# Recognition of TusB by a nanobody

The target was TusB from Vibrionaceae, a small protein of a bacterial sulfur relay used in tRNA modification. The binder was a nanobody (VHH) of 116 residues.

Target sequence: MLHIVKSLNKLDLALQYRLNGDDILLVESATYAGNPKYYRHALLKRVLDNVFLLEEDVIARGILNLISDHISLISFDDFVELTAKHAQSISW

Starting nanobody: EVQLVESGGGLVQAGGSLGLSCSASGLTAPFRLMGWYRQAPGKQREFVARISIFGSTDYADTVKGRFTISRDNAKNTVYLQMNSLKPEDTAVYYCSSSYSVYSEYWGQGTLVTVSS

Computed backbone of the complex, before any changes:
């Protein structure tokens, strides 16, 4: 399953519902979770292989230089590929 | 500091095969995009192949069906399997990687010589 997280306040809940093999895509304001200064950034550490930031949203929000280099950035084209990888998606 | 190191270049006869690899260091996250370019003497550097973080591939028309790109995200390593090599494939092969649209890294290159 793909979890598309749109807001920071839903990240904790999305992580609780995540099963092994689920991917998490952070979009919109949730992209701020990629900043190590975000107080709950450490929640991502055990799922780093499955967490992605939409680069277009990171750039549009002007935060690219704040994002941890431990977290993968993906494009819209990659997003299409990621959605095709999973049978279902859920938005948060 | 991000560093890309190519290996596997050498001399091979036409019709032969050769595998290249490129290891990236200095980042822990997988690169968004990894690829191969080549430059023959007296020519501009040209695109050969690229592969996305999820495995989607793109090839130059001149190498389709003969070359295969792959990657291992856990090792931040990209590979190029070159089959049915031709003298026209002789070039210095460069690994490239992109973490973001504004960050592009290049290796120093590995020479591939295809003799007739």

The site on TusB comprised a loop running from D69 to S75, the strand residue F52 and neighbouring helices. It mixed acidic side chains (E55, D69, D77, D78, E81) with hydrophobic ones (F52, I59, L64, L73, I74, L82). Residues are numbered sequentially along each chain, without an antibody numbering scheme.

All structures and effects described here were computed, and none was confirmed by experiment. Each mutant was made from, and compared with, the best design so far, called the reference.

## 1. Y99F and Y102W

Together, Y99F and Y102W in CDR3 lowered predicted affinity. Binder Y99 had hydrogen-bonded to the backbone of target S68 and I71 and rested on L73, while binder Y102 lay against target I59 and L64. The mutant could not be placed reliably, so either the missing hydroxyl or the larger ring may have been responsible.

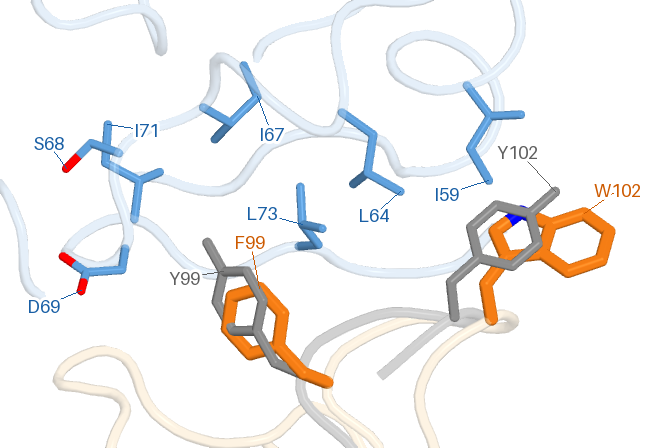
Y99F and Y102W near target I59, L64, S68, I71 and L73, with old side chains gray, new ones orange and target residues blue. Throughout, dashed lines are the polar contacts of just the one model drawn; the discussion ignores those that don't recur across predictions.

## 2. R32K

The CDR1 mutation R32K was predicted to be helpful. Lysine kept arginine's salt bridge to target E55 and its contacts with L73 and I74, and also packed against E55. Elsewhere, the backbone of binder P30 gained a hydrogen bond to target S72, and binder I53 met target I74. The smaller cation perhaps let both loops settle closer. This mutant became the reference.

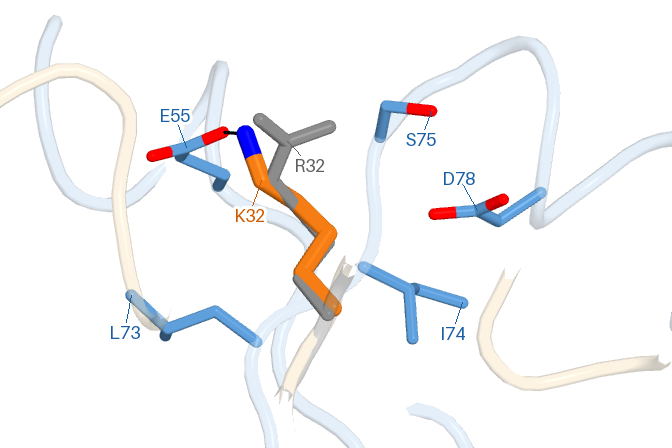
R32K beside target E55, L73 and I74.

## 3. F54L

With F54L in CDR2, predicted affinity was much lower. The phenyl ring had lain among target F52, I74, D78, E81 and L82, and leucine no longer reached F52 or I74. Binder I53 also lost target I74, and binder S52 and S56 lost hydrogen bonds to target E81. Leucine apparently filled this hydrophobic patch too poorly to hold the loop in place.

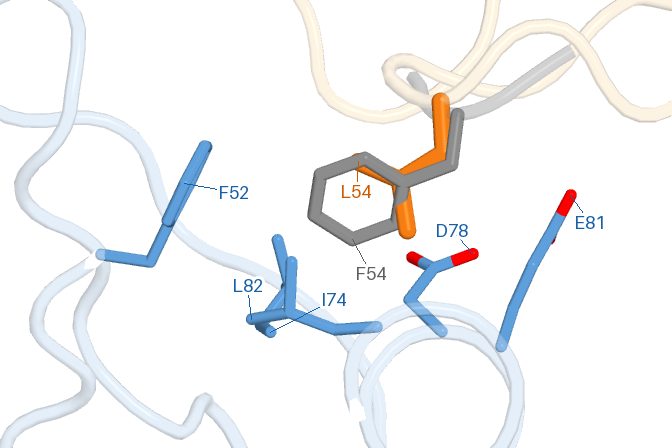
F54L among target F52, I74, D78, E81 and L82.

## 4. I53V

I53V was predicted to be very harmful. The isoleucine had contacted target F52 and I74, whereas the valine mutant yielded no dependable model of the complex. Since only a methylene group was removed, the fit here probably depended on side-chain reach.

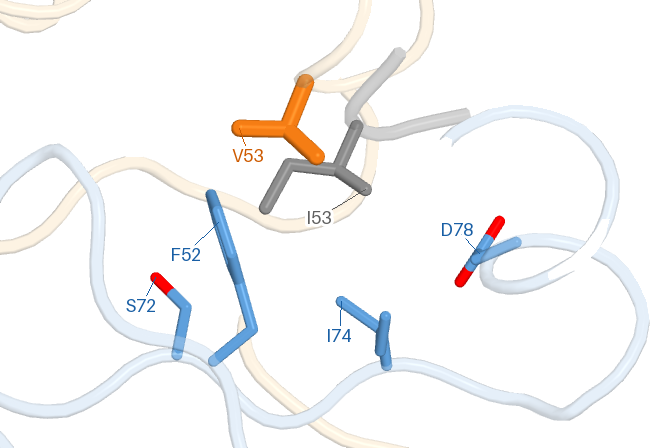
I53V next to target F52, S72, I74 and D78.

## 5. S52R and Y99K

Combining S52R with Y99K gave higher predicted affinity. Binder position 52 exchanged a hydrogen bond to target E81 for salt bridges with D77 and D78. Binder K99 gave up tyrosine's contacts with target S68, I71 and L73 but formed a salt bridge with D69, and binder F54 gained contact with target K85. Charge complementarity was the likely benefit, although neither mutation was tested alone. Both were carried forward in the new reference.

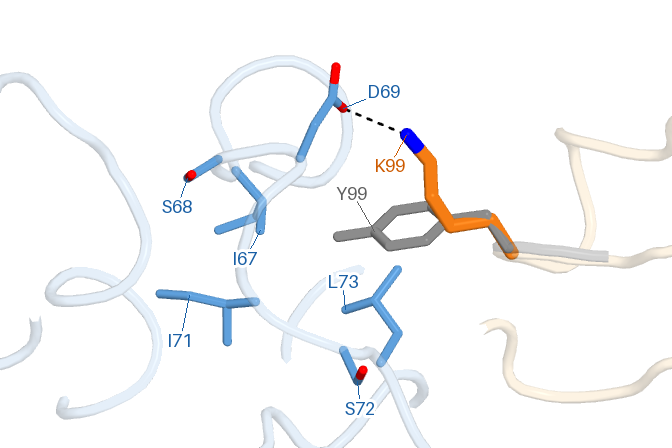
Y99K alongside target S68, D69, I71 and L73.

## 6. I53P

Predicted affinity fell steeply with I53P. Isoleucine had touched target F52, I74 and D78, and proline retained only D78. The hydrogen bond from binder P30 to target S72 also disappeared. Proline's short ring and constrained backbone may both have disturbed the fit.

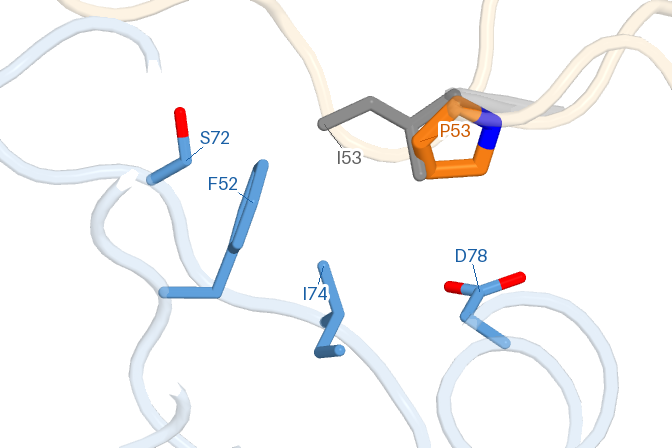
I53P with target F52, S72, I74 and D78.

## 7. L27I and S98Q

The pair L27I and S98Q was predicted to be harmless but brought no gain, so the reference stood. Binder L27 had only grazed target D69 and H70, and isoleucine rested against D69. Neither serine nor glutamine at binder position 98 engaged TusB consistently, suggesting that both positions were peripheral.

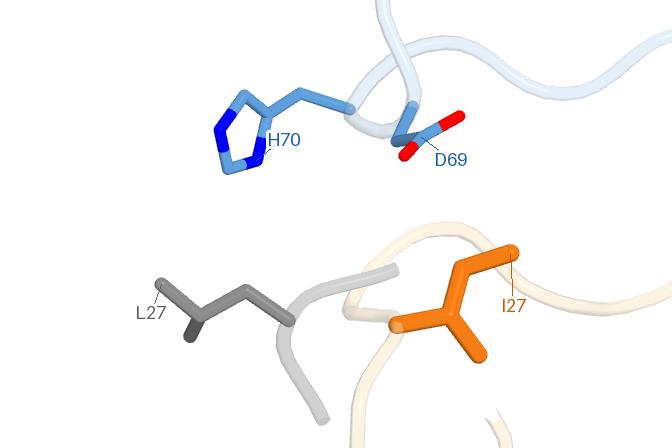
L27I near target D69 and H70.

## 8. G55K

G55K left predicted affinity essentially unchanged and was not retained. Like glycine, lysine merely brushed target E81, while binder F54 lost its contact with target K85. The added charge formed no salt bridge, which may explain why it brought no benefit despite the nearby acid.

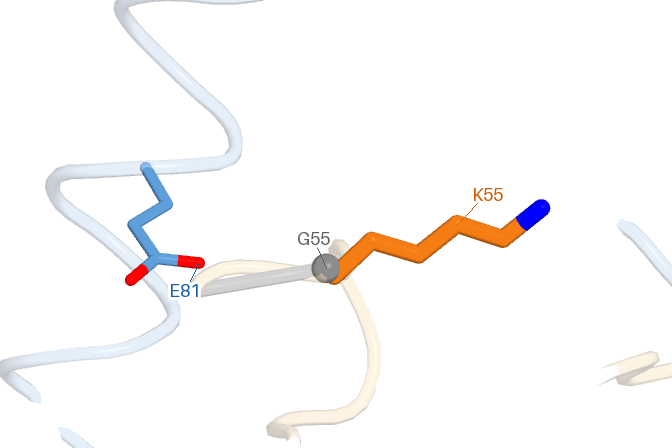
G55K beside target E81.

## 9. K99V and Y102V

The mutant carrying K99V and Y102V had far lower predicted affinity. Binder V99 could not replace the salt bridge to target D69 and scarcely reached L73. Binder V102 kept only a trace of tyrosine's contact with target L64, and binder S56 lost a hydrogen bond to target E81. The costs of lost charge and lost bulk could not be separated.

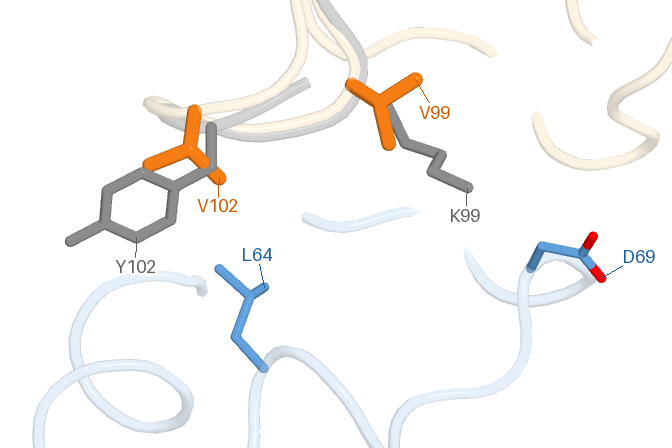
K99V and Y102V with target L64 and D69.

## 10. T28H and S100R

T28H with S100R was predicted to be strongly harmful. Binder H28 lay against target D69 and H70 but lacked threonine's hydrogen bond to the D69 backbone. Binder R100 traded serine's contact with target L64 for packing against I67 and L73 and hydrogen bonds to the backbone of S68 and I71. Meanwhile, binder P30, I53 and S56 lost interactions with target S72, F52 and E81, respectively. The new contacts seemingly came at the expense of more valuable ones.

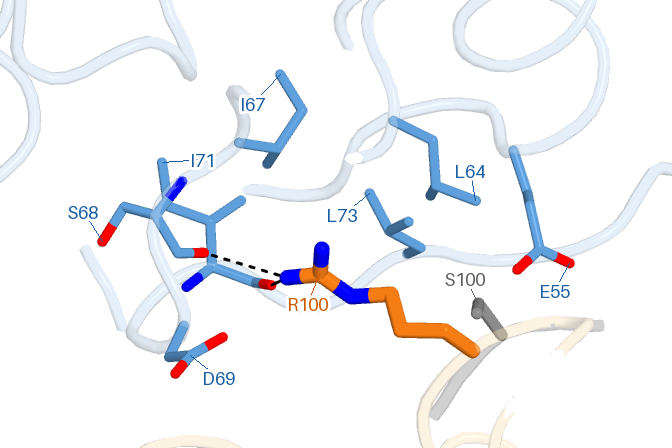
S100R among target L64, I67, S68, I71 and L73.

## 11. L27I and A29I

Predicted affinity was lower after L27I and A29I. Binder A29 had formed a main-chain hydrogen bond with target D69 and nestled against H70, I71 and S72. Isoleucine there lost that bond and the S72 contact, while binder I27 made no lasting contact. Because L27I had been tolerated in mutant 7, bulk at position 29 was the likelier cause, perhaps by holding the backbones apart.

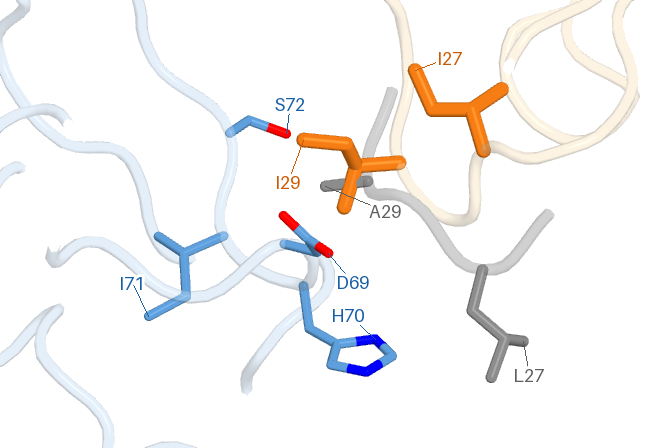
A29I and L27I along target D69, H70, I71 and S72.

## 12. F54Y

F54Y lowered predicted affinity sharply. Phenylalanine had been surrounded by target F52, I74, D78, E81, L82 and K85, but no reliable arrangement emerged for the mutant. A hydroxyl needs both room and a hydrogen-bond partner, and this patch may not have provided them.

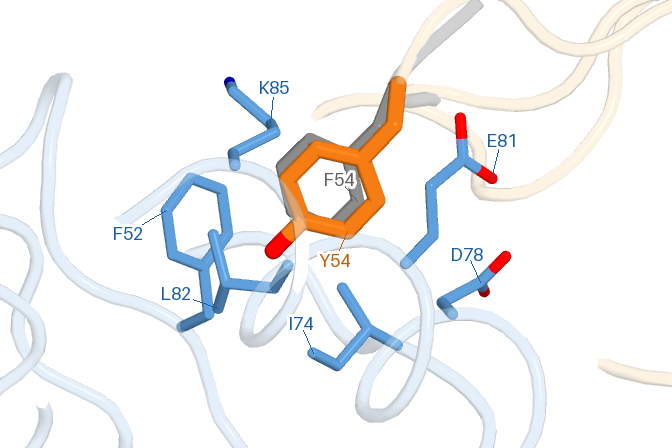
F54Y laid onto the reference pose, among target F52, I74, D78, E81, L82 and K85.

## 13. F54A and V101L

F54A and V101L together were predicted to be very harmful. Binder V101 had bonded to target E55 through its backbone, which leucine could in principle also do, whereas alanine removed the entire ring of binder F54. The other substitutions at position 54 pointed to the missing ring, but the mutant's placement was uncertain and V101L could have contributed.

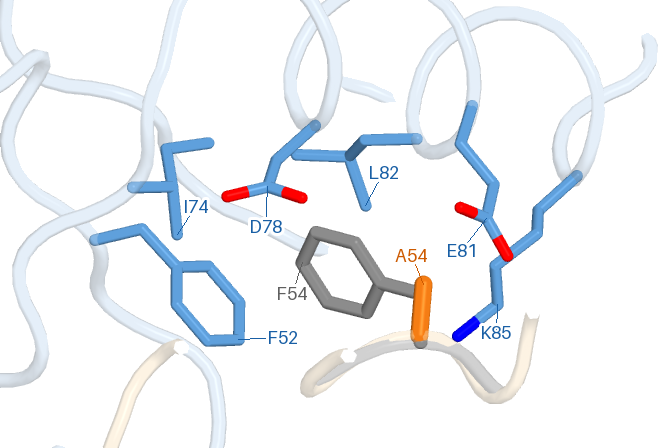
F54A superimposed on the reference pose, with target F52, I74, D78, E81, L82 and K85.

## 14. R52K

Predicted affinity was about the same with R52K, and the reference kept its arginine. The salt bridges shifted from target D77 and D78 to D78 and E81. With several carboxylates within reach, positive charge appeared to matter more than the shape of the group carrying it.

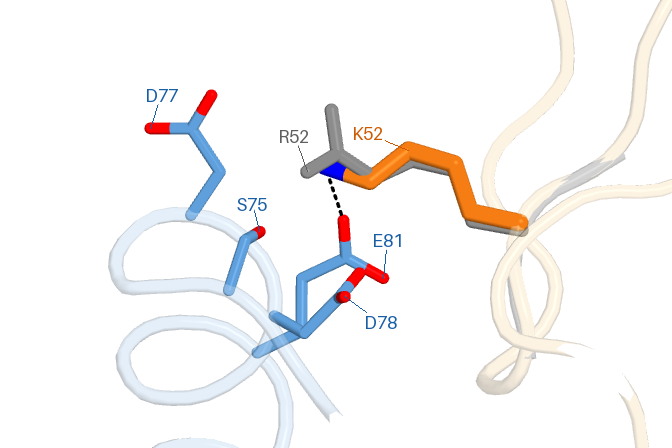
R52K facing target S75, D77, D78 and E81.

## 15. P30S and K32W

Much lower predicted affinity followed P30S and K32W. Binder S30 preserved proline's backbone hydrogen bond to target S72. Binder W32 leaned on target E55 and S75, but lacked lysine's salt bridge to E55 and its contact with I74. Losing that ion pair was a plausible cause, though greater loop flexibility from serine could not be excluded.

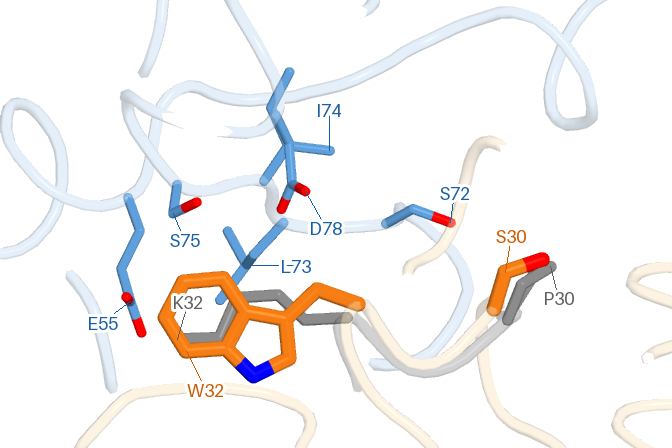
K32W and P30S near target E55, S72, I74 and S75.

## 16. T28S and I53L

The combination of T28S and I53L was predicted to be highly harmful. Binder S28 touched target D69 and H70 without threonine's hydrogen bond to the D69 backbone. Binder L53 kept target F52 but lost I74 and D78. Both mutations preserved chemical character while removing a β-branch, suggesting that shape mattered at one or both positions.

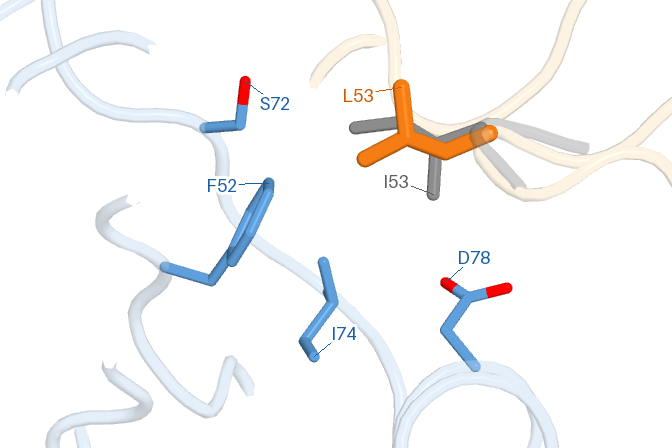
I53L beside target F52, S72, I74 and D78.

## What TusB asked of a binder

The best design was mutant 5, carrying R32K, S52R and Y99K. Its predicted affinity was far higher than that of the starting nanobody, and its interface was modelled with moderate confidence.

Final nanobody: EVQLVESGGGLVQAGGSLGLSCSASGLTAPFKLMGWYRQAPGKQREFVARIRIFGSTDYADTVKGRFTISRDNAKNTVYLQMNSLKPEDTAVYYCSSSKSVYSEYWGQGTLVTVSS

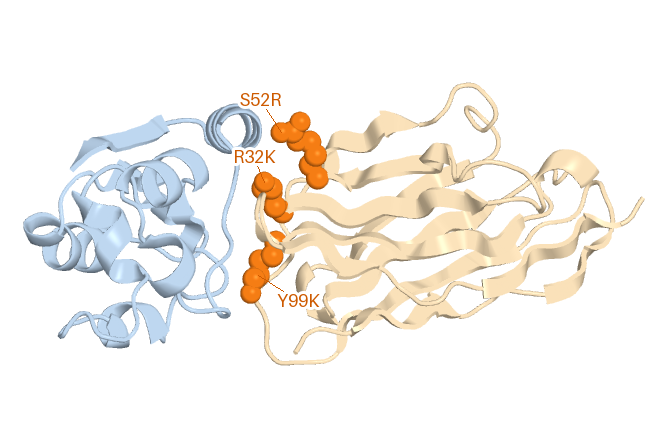
The final complex, with TusB pale blue, the nanobody pale orange and the side chains changed by R32K, S52R and Y99K as orange spheres.

The predictions favored a closely fitted hydrophobic centre, with binder I53 and F54 against target F52 and I74, and the phenyl ring also meeting L82. Around it, they favored cations that reached specific acids: lysine at binder position 32 for target E55, arginine or lysine at 52 for the cluster around target D78, and lysine at 99 for target D69. Binder T28, A29 and P30 supplied hydrogen bonds to the target loop, while binder Y102 covered target L64.

The changes to avoid, by these predictions, were smaller or reshaped side chains at binder positions 53 and 54, and even an added hydroxyl at 54. Paired mutations argued less directly against bulk at 29, replacing T28 or Y102, and removing the charge at 32 or 99. Extra positive charge was not favored in itself, bringing no predicted gain where it formed no salt bridge.